# Fitting an antibody to the basic face of a RelE/ParE toxin

A surface crowded with lysine and arginine poses a chemical problem. These side chains end in positive charges that water already solvates well, yet their stems are hydrocarbon, and here they lie among aromatic and aliphatic residues. A binder has to make up for the water it displaces from this mixed surface.

The target is a type II toxin-antitoxin system RelE/ParE family toxin from Methanomicrobia, and the binder is an antibody Fv. All structures and binding outcomes here come from computation, not measurement.

Target sequence: MTYNVIAHPRVQKDFKKLYRKDKVRYAHLKKRLKILAENPEVGKPLRNVLKGKWRVHIGSSVLIYEIDKKNNRIVLLDFEHHDKVYK

Starting design: VH: QVQLVQSGAEVKKPGSSVKVSCKASGYTFTDHDMNWVRQAPGQGLEYLGIIDPEDGETNYNEKFKGRVTITADKSTSTAYMELSSLRSEDTAVYYCARDGQYDSFFFNGMDVWGQGTMVTVSS VL: DVVMTQSPLSLPVTLGQPASISCRSSQSDDDSVFPVGLYWFQQRPGQSPRRLIYQVSNRDSGVPDRFSGSGSGTDFTLKISRVEAEDVGVYYCMQQYEDDRTFGQGTKLEIK

Predicted complex (target, then binder):
């Protein structure tokens, strides 16, 4: 089963910044997102205040997401890029 | 209610510069990237570049890199495009166009356009 | 460098008849998990461009259902099922990959 991937505006902006600065890493990110869309439970389910959310490492970055089975979607919520200069 | 209102028409001499403004209203200015596109008389659309108003980061069409400068002023919700070393071939209508909403991955293709600004470069 | 090629460049159509505009990209971004960044714009005489179709086949709000988009890989099509007088204008496709945007040359639609 393959899920459609959508992203919160903050994550969209983070991805655009990565594309501008490092197209090779951006291409790697997209390949990893394809794997996640085919098997979203490869990540780690989170607990406590983040219950219902999931985490996966993509290189040195961490991606936080939700699985919306009703709409066959993965919703990307946060992306902590290794390069802190974005902040 | 979303609206992009551009500055008025300009007549310029070759070798000078022009700066076109685009004032946004009806949405949160820093939540949407802003694009600039031009159209010479009787010609098609030509992409110039984009800015993220939140941090000022830009990306330019390689053809215009070095002559075009795109900026944004968060306090006035206004984007600007400056084109230097003007030539008669730069005579065109210049448009601003914002990118679309967040709730779909890569739904960013120019959903709202300004009215256009005619720039005439004559010798 | 992406090149977008539209066909035809001039399209005279009898009122009430269908119209079809083709757009071909020199480079594919055919990722099955992500929306394809292919858009259609309409520019009526004397007006700014207006987005009609986003991500190949999705109509924007207020766009009549006689407009439809389709395609995959490098080949995309905009169809108008029954051309009306208000459809006169120039139609542009655009490929988008993040910040990289490239327009086709445009197709001028006229009533003959």
């Amino acid at each position: 089963m393959t899920y459609n991937v959508i992203a919160h505006p903050r994550v969209q902006k983070d991805f655009k910044k990565l594309y501008r600065k490092d197209k090779v890493r951006y291409a790697h990110l997209k390949k990893r997102l394809k794997i996640l869309a085919e098997n979203p439970e490869v990540g780690k389910p989170l607990r406590n205040v983040l219950k219902g959310k999931w985490r996966v490492h993509i290189g040195s970055s961490v991606l936080i997401y939700e699985i919306d089975k009703k709409n066959n979607r993965i919703v990307l919520l946060d992306f902590e890029h290794h390069d802190k200069v974005y902040k | 209610q979303v609206q992009l209102v551009q500055s008025g028409a300009e007549v310029k001499k070759p070798g000078s510069s022009v700066k076109v403004s685009c004032k946004a209203s009806g949405y949160t200015f820093t939540d949407h990237d802003m694009n600039w596109v031009r159209q010479a008389p009787g010609q098609g659309l030509e992409y110039l570049g984009i800015i993220d108003p939140e941090d000022g980061e830009t990306n330019y069409n390689e053809k215009f890199k070095g002559r075009v400068t795109i900026t944004a002023d968060k306090s006035t919700s206004t984007a600007y495009m400056e084109l230097s070393s003007l030539r008669s071939e730069d005579t065109a209508v210049y448009y601003c166009a914002r990118d679309g909403q967040y709730d779909s991955f890569f739904f960013n293709g120019m959903d709202v356009w300004g009215q256009g600004t005619m720039v005439t470069v004559s010798s | 460098d992406v090149v977008m090629t539209q066909s035809p460049l001039s399209l005279p159509v009898t009122l009430g008849q269908p119209a079809s505009i083709s757009c071909r990209s020199s480079q594919s971004d055919d990722d099955s998990v992500f929306p394809v960044g292919l858009y259609w714009f309409q520019q009526r005489p004397g007006q700014s461009p207006r987005r009609l179709i986003y991500q190949v086949s999705n109509r924007d709000s207020g766009v009549p259902d006689r407009f439809s988009g389709s395609g995959s890989g490098t080949d995309f099509t905009l169809k108008i099922s029954r051309v009306e007088a208000e459809d006169v204008g120039v139609y542009y496709c655009m490929q988008q990959y993040e910040d990289d945007r490239t327009f086709g040359q445009g197709t001028k639609l006229e009533i003959k």

Binder residues carry H: for the heavy chain or L: for the light chain, and target residues have no prefix. Numbering runs sequentially along each chain, without an antibody numbering scheme.

## The heavy-chain loops and the basic helix

In the starting design, H:Asp55 forms a salt bridge with Lys17, H:Gln101 grazes Gln12, and L:Asp99 lies against Arg20 and pairs with its charge. Is H:Asp55Glu + H:Gln101Asn + L:Asp99Asn favourable or unfavourable for binding?

Unfavourable, the model predicts, so the starting design stays. The variant cannot be placed reliably on the target. Removing a charge opposite Arg20 may contribute, but the three substitutions cannot be separated.

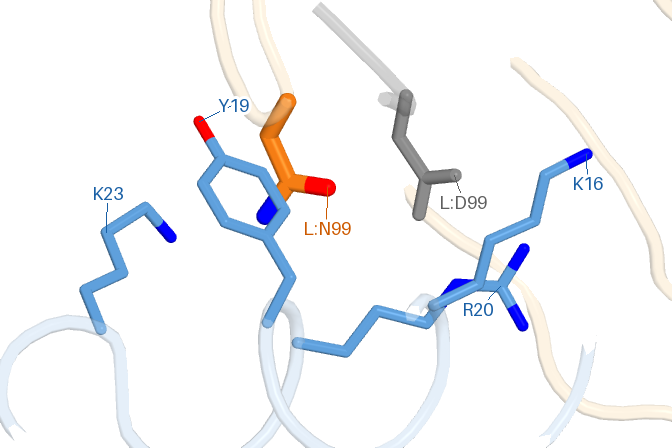
L:Asp99Asn, laid onto the earlier pose near Lys16, Tyr19, Arg20 and Lys23, with the old side chain gray, the new one orange and target residues blue. Only one of the repeated predictions is pictured each time, with dashes for its possible hydrogen bonds; the description keeps to bonds found in a majority of the models.

H:Glu57, in CDR-H2, makes a salt bridge with Lys21. Is the charge reversal H:Glu57Arg a help, a hindrance, or neither?

Neither, really: predicted binding is about the same, and glutamate stays. The arginine only brushes Lys17, Arg20 and Lys21, while L:Tyr97 loses its packing on Lys30. This tolerance suggests that the original salt bridge contributes little.

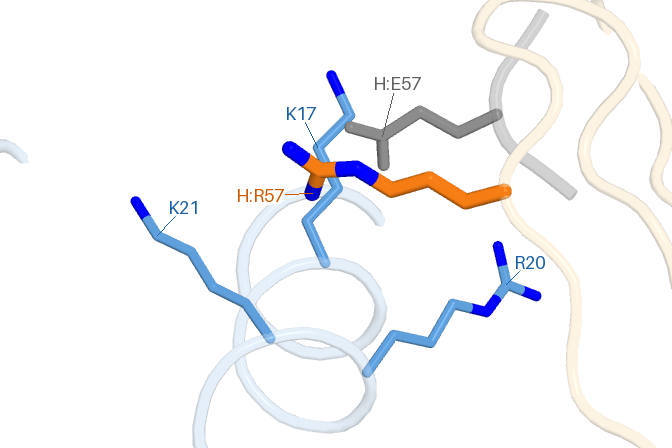
H:Glu57Arg beside Lys17, Arg20 and Lys21.

H:Phe106, in CDR-H3, rests against Tyr26. Does H:Phe106Pro weaken or strengthen binding?

It strengthens predicted binding, making this the best design so far. Proline sits against Gln12, H:Ser104 gains a backbone-to-backbone hydrogen bond with Ala7, and L:Glu98 gains a salt bridge with Lys30. Proline restricts the backbone and may favour a loop shape that suits this pose.

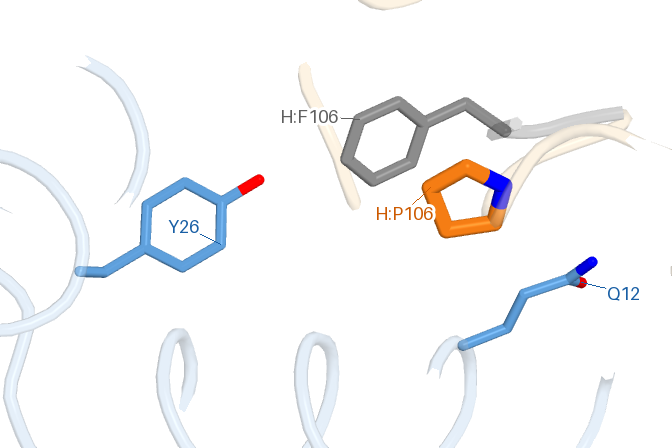
H:Phe106Pro with Gln12 and Tyr26.

H:Asp99, also in CDR-H3, has no lasting contact with the target. Is lengthening it through H:Asp99Glu favourable or unfavourable?

Neither; it looks neutral in the model and is not kept. Glutamate finds no steady partner either, which may explain the indifference, although L:Asp29 loses its salt bridge with Lys30.

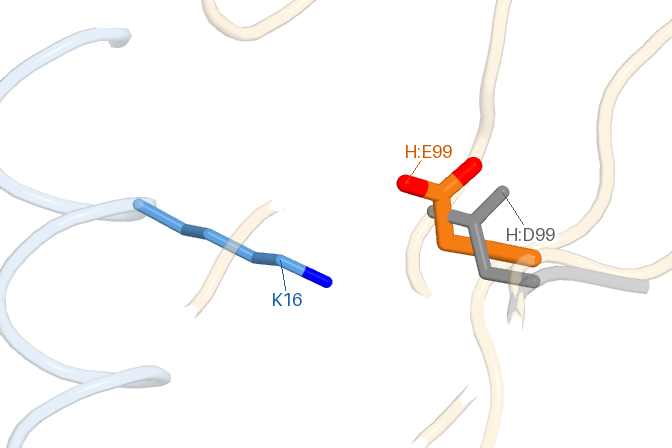
H:Asp99Glu with Lys16.

H:Asn59, in CDR-H2, only just reaches Arg20. What is your verdict on H:Asn59Lys: help, hindrance, or neither?

Neither, by prediction, and asparagine stays. The lysine brings a positive charge close to Lys23, but H:Asp52 and H:Glu57 gain salt bridges with Lys17, and H:Glu57 settles against Arg20. These gains may offset the repulsion.

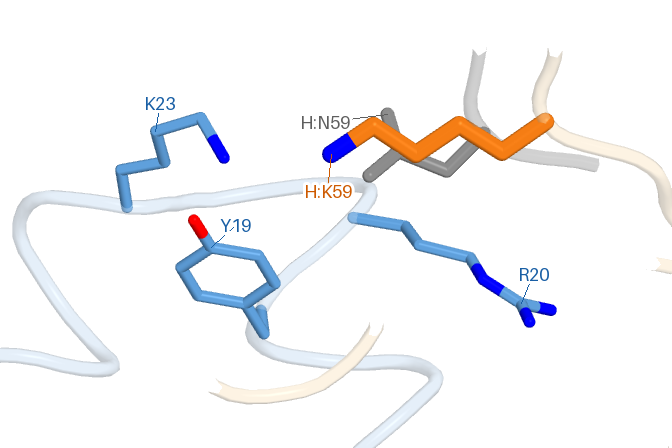
H:Asn59Lys near Tyr19, Arg20 and Lys23.

## The target strand and the neighbouring helix

H:Ser104 lies against Ile6, and its backbone hydrogen-bonds to that of Ala7 in a target strand. Does H:Ser104Tyr weaken or strengthen binding?

Neither; computed binding holds steady, and serine remains. Tyrosine keeps the hydrogen bond and spreads over Ile6, Ala7, His8 and Val75. Covering more surface here apparently brings no net benefit.

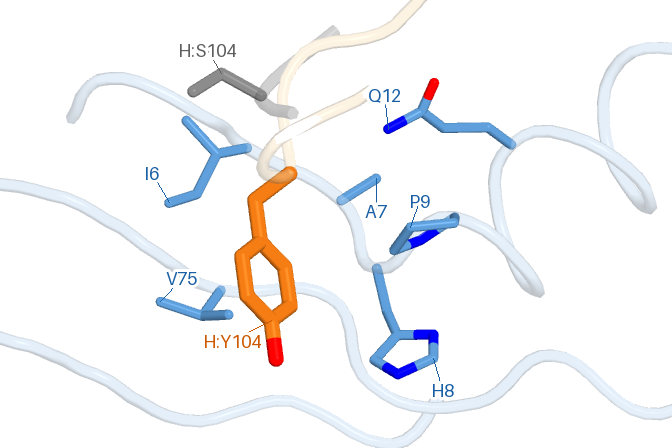
H:Ser104Tyr among Ile6, Ala7, His8, Pro9, Gln12 and Val75.

In the best design so far, H:Glu57 merely skims Lys17 and Arg20. Is H:Glu57Leu favourable or unfavourable?

Strongly favourable in the prediction, and it is carried forward. Leucine nestles against Lys17, Arg20 and Lys21, plausibly using their hydrocarbon stems without the cost of burying a charge of its own.

The pose also shifts, so the gain may not be wholly local. L:Asp31 pairs with Lys30, L:Val33 meets Phe15 and L:Phe34 meets Gln12. Meanwhile H:Asp52 loses a salt bridge with Lys13, H:Tyr102 its packing on Gln12, and H:Ser104 its bond to Ala7.

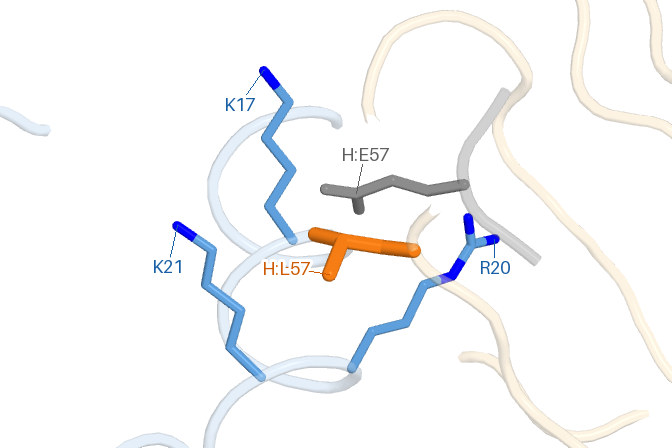
H:Glu57Leu beside Lys17, Arg20 and Lys21.

H:Ser104 now makes only glancing contact with Pro9. Is H:Ser104Asn a help, a hindrance, or neither?

Neither, the model suggests, so it is set aside. The pose shifts, and asparagine contacts Ile6 and restores the backbone bond to Ala7. H:Asp52 pairs with Lys13, H:Asp103 makes a backbone hydrogen bond with Gln12, and H:Phe107 meets Lys16. The light-chain contacts just gained disappear, so this looks like an even trade between poses.

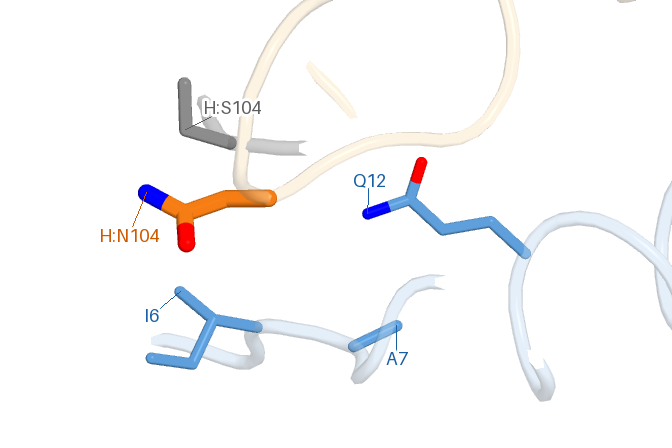
H:Ser104Asn near Ile6, Ala7 and Gln12, with the old binder laid onto the new pose.

H:Pro106 no longer has a steady partner in the best design so far. Does the reversion H:Pro106Phe weaken or strengthen binding?

Neither; predicted binding is level, and proline stays. Phenylalanine is equally unengaged. H:Phe105 gains Ile6 and L:Phe34 gains Ala7, while L:Val33 leaves Phe15 and L:Phe34 leaves Gln12 and Lys16. Proline's earlier advantage seems to depend on the earlier pose.

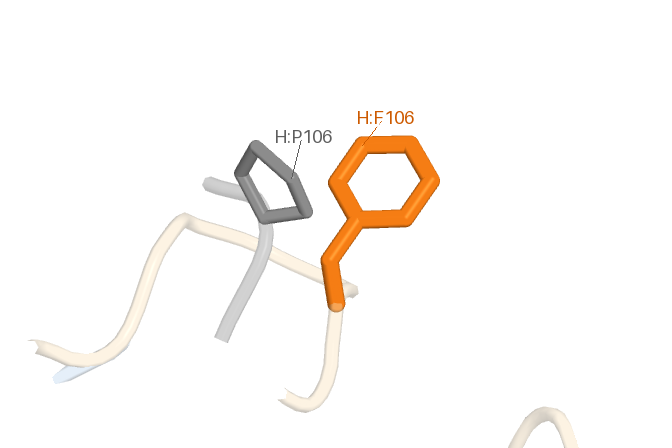
H:Pro106Phe, with no target residue near enough to draw.

## Where the heavy and light chains share the surface

H:Asn59 now rests on Arg20, H:Phe107 grazes Lys16, and L:Asp100 lies against Tyr19 and hydrogen-bonds to it. Is H:Asn59Ser + H:Phe107Val + L:Asp100Ser favourable or unfavourable?

Favourable, as computed, and all three enter the best design so far. The smaller residues touch little: H:Ser59 brushes Tyr19 and Arg20, H:Val107 brushes Gln12, and L:Ser100 has no stable contact. Elsewhere H:Phe105 gains Ile6 and Gln12, and L:Phe34 trades Gln12 for Leu33, while L:Asp31 loses Lys30 and L:Val33 loses Phe15. Less bulk may let the aromatic rings settle better, but no single substitution can take the credit.

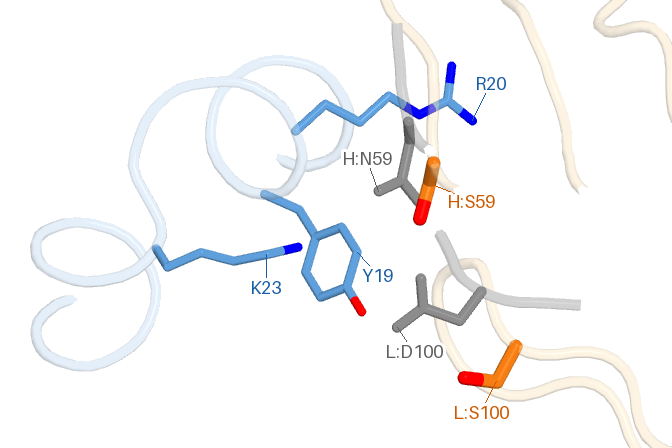
H:Asn59Ser + L:Asp100Ser near Tyr19, Arg20 and Lys23.

In CDR-L1, L:Val33 contacts Val5, Leu33 and Lys34, and L:Phe34 sits among Val5, Phe15, Tyr26, Lys30 and Leu33. In CDR-L3, L:Asp99 rests on Tyr19 and pairs with Arg20. Is L:Val33Phe + L:Phe34Ala + L:Asp99Gln a help, a hindrance, or neither?

A large predicted hindrance, and the design is dropped. L:Phe33 reaches Val5, Phe15, Lys30 and Leu33, but L:Ala34 holds no steady contact. L:Gln99 lies against Lys16 and Tyr19, hydrogen-bonding to the Lys16 backbone and to Arg20. The relocated ring, the missing salt bridge, or both could be responsible.

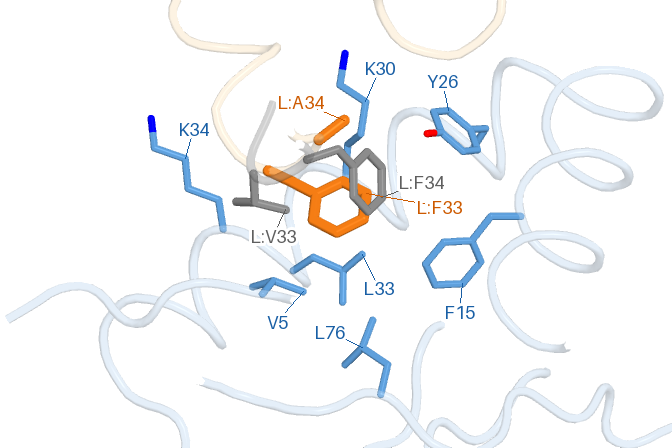
L:Val33Phe + L:Phe34Ala with Val5, Phe15, Tyr26, Lys30, Leu33 and Lys34.

Consider L:Phe34 alone, in that same largely nonpolar patch. Does L:Phe34Met weaken or strengthen binding?

Neither; modelled binding is steady, and phenylalanine is retained. Methionine keeps contact with Phe15, Tyr26 and Lys30, and L:Tyr97 gains a hydrogen bond to Lys30. A sizeable hydrophobic side chain seems sufficient even without a ring.

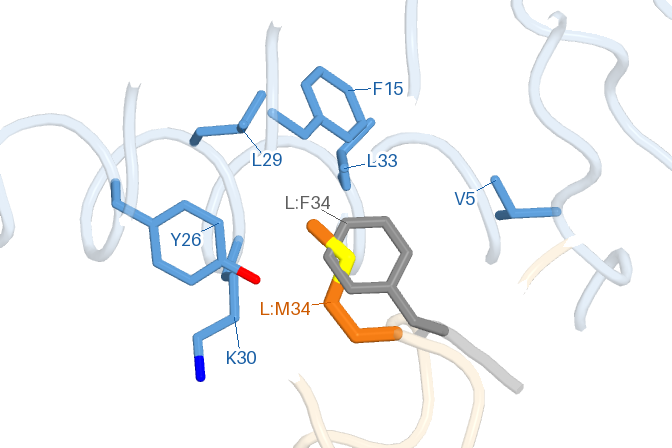
L:Phe34Met among Val5, Phe15, Tyr26, Leu29, Lys30 and Leu33.

Back in CDR-H3, H:Ser104 now lightly touches Gln12. In this setting, is H:Ser104Asn favourable or unfavourable?

Unfavourable, the model predicts, so serine stays. Asparagine likewise only skims Gln12, without the Ala7 bond it makes in the earlier setting, and L:Val33 gains contact with Lys30. These contacts do not explain the decline.

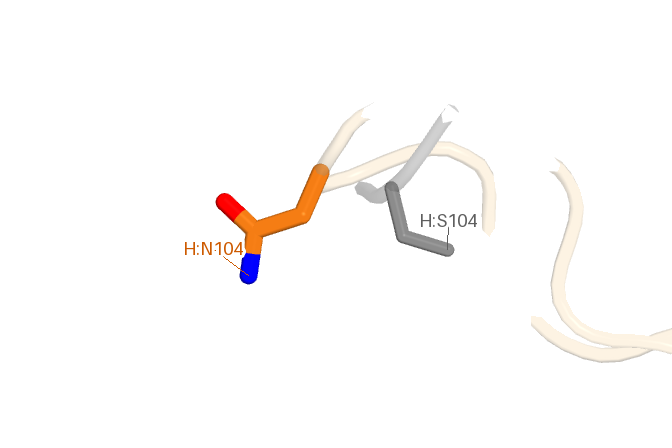
H:Ser104Asn, with no target residue within drawing range.

L:Asp99 lies against Tyr19 and forms a salt bridge with Arg20. Would you call L:Asp99Trp a help, a hindrance, or neither?

A hindrance to predicted binding, and aspartate remains. Tryptophan covers Phe15, Lys16, Tyr19 and Tyr26, but the salt bridge is gone, and L:Glu98 shifts its packing from Tyr19 and Tyr26 to Lys30. Every design that removes this acid fares worse, which suggests that its charge matters, though crowding may also contribute here.

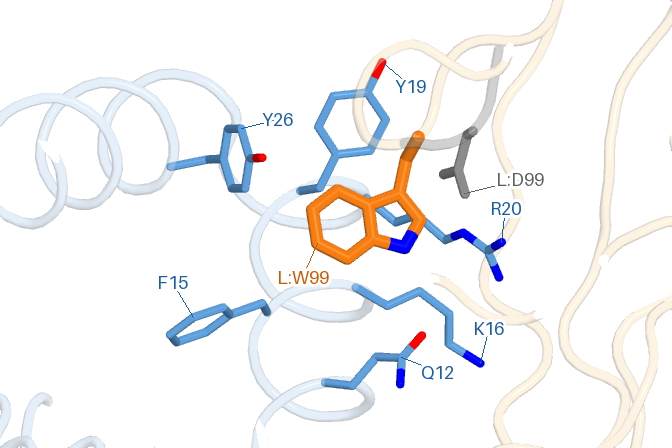
L:Asp99Trp with Gln12, Phe15, Lys16, Tyr19, Arg20 and Tyr26.

## Around Lys16, Arg20 and Lys30

H:Ile50 and H:Thr58 scarcely reach Arg20, and L:Tyr97 grazes Lys30. Does H:Ile50Val + H:Thr58Glu + L:Tyr97Pro weaken or strengthen binding?

It greatly weakens computed binding and is not kept. H:Val50 and H:Glu58 remain at the fringe of Arg20, L:Pro97 has no lasting contact, and H:Ser59 settles onto Arg20. Such modest changes do not account for the loss. Proline might distort CDR-L3, but its effect is not isolated.

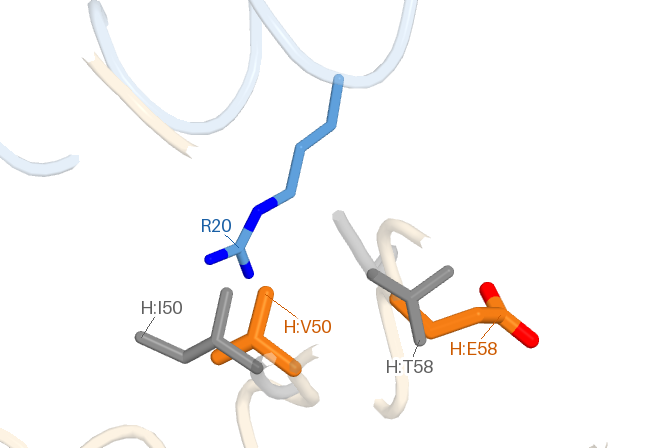
H:Ile50Val + H:Thr58Glu near Arg20.

L:Ser32, in CDR-L1, has no regular partner on the target. Is L:Ser32Glu favourable or unfavourable?

Neither; the prediction looks neutral, and serine stays. Glutamate forms a salt bridge with Lys30, which L:Val33 now also touches. L:Glu98 already pairs with that lysine in the best design so far, so another acid may add little.

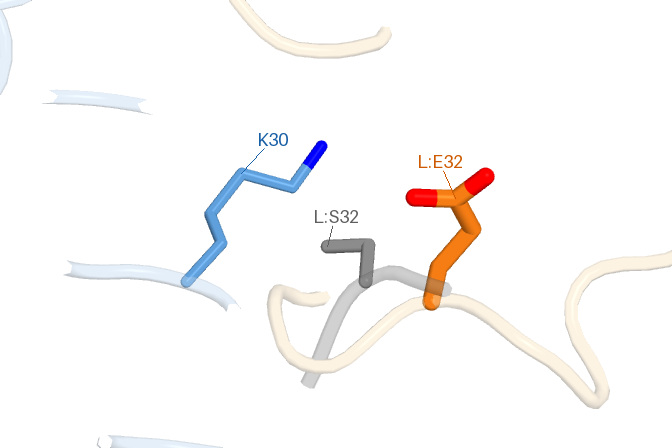
L:Ser32Glu beside Lys30.

H:Asp33, in CDR-H1, presses against Lys16 and forms salt bridges with Lys16 and Arg20. Is H:Asp33Trp a help, a hindrance, or neither?

A severe hindrance in the model, so aspartate is retained. No reliable pose emerges from which to read new contacts. Tryptophan cannot replace the charge pairing and probably fits poorly in the space of a small acid.

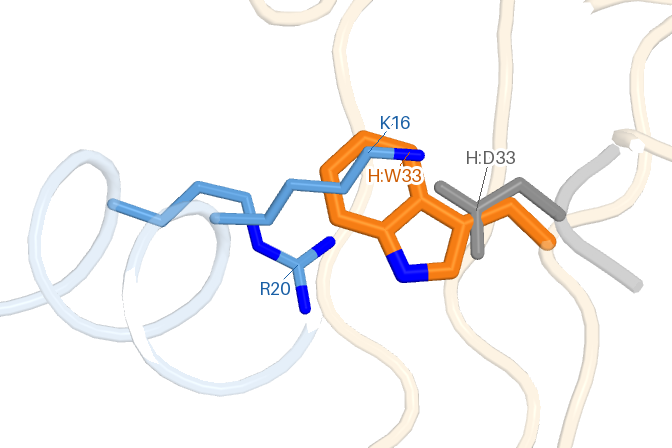
H:Asp33Trp with Lys16 and Arg20.

## The whole interface

The best design overall carries H:Glu57Leu + H:Asn59Ser + H:Phe106Pro + H:Phe107Val + L:Asp100Ser. It is predicted to bind far better than the start, with a confidently modelled interface.

Final design: VH: QVQLVQSGAEVKKPGSSVKVSCKASGYTFTDHDMNWVRQAPGQGLEYLGIIDPEDGLTSYNEKFKGRVTITADKSTSTAYMELSSLRSEDTAVYYCARDGQYDSFPVNGMDVWGQGTMVTVSS VL: DVVMTQSPLSLPVTLGQPASISCRSSQSDDDSVFPVGLYWFQQRPGQSPRRLIYQVSNRDSGVPDRFSGSGSGTDFTLKISRVEAEDVGVYYCMQQYEDSRTFGQGTKLEIK

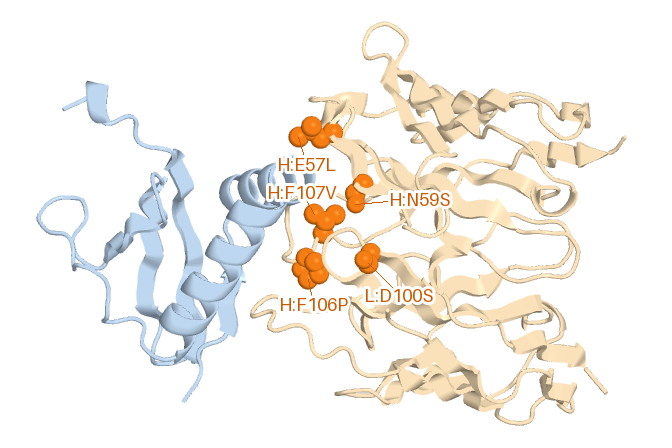
The final complex, with the target pale blue, the binder pale orange and side chains that differ from the start as orange spheres.

The predictions favour acids at particular places: H:Asp33 at Lys16 and Arg20, and L:Asp99 at Arg20. H:Asp52, L:Glu98 and L:Asp31 also pair with Lys16, Lys30 and Lys34 respectively, though no substitution tests them.

They also favour hydrophobic packing, with H:Leu57 against Lys17, Arg20 and Lys21, and a large nonpolar residue, L:Phe34 or methionine, against Phe15 and Tyr26. L:Val33 extends this packing over Val5 and Leu33, while H:Tyr102 lies along the helix at Gln12, Lys13 and Lys16, and H:Phe105 covers the strand at Ile6 and Ala7. The smaller H:Ser59, H:Val107 and L:Ser100 are favoured as a group, and neither larger residue tried improves on H:Ser104.

The predictions argue against putting bulky aromatics in place of H:Asp33 or L:Asp99. They also suggest caution with L:Phe34Ala and L:Tyr97Pro, each seen only in combination. Extra salt bridges and broader contact do not reliably improve predicted binding to this target, so each substitution needs judging in the pose and sequence that surround it.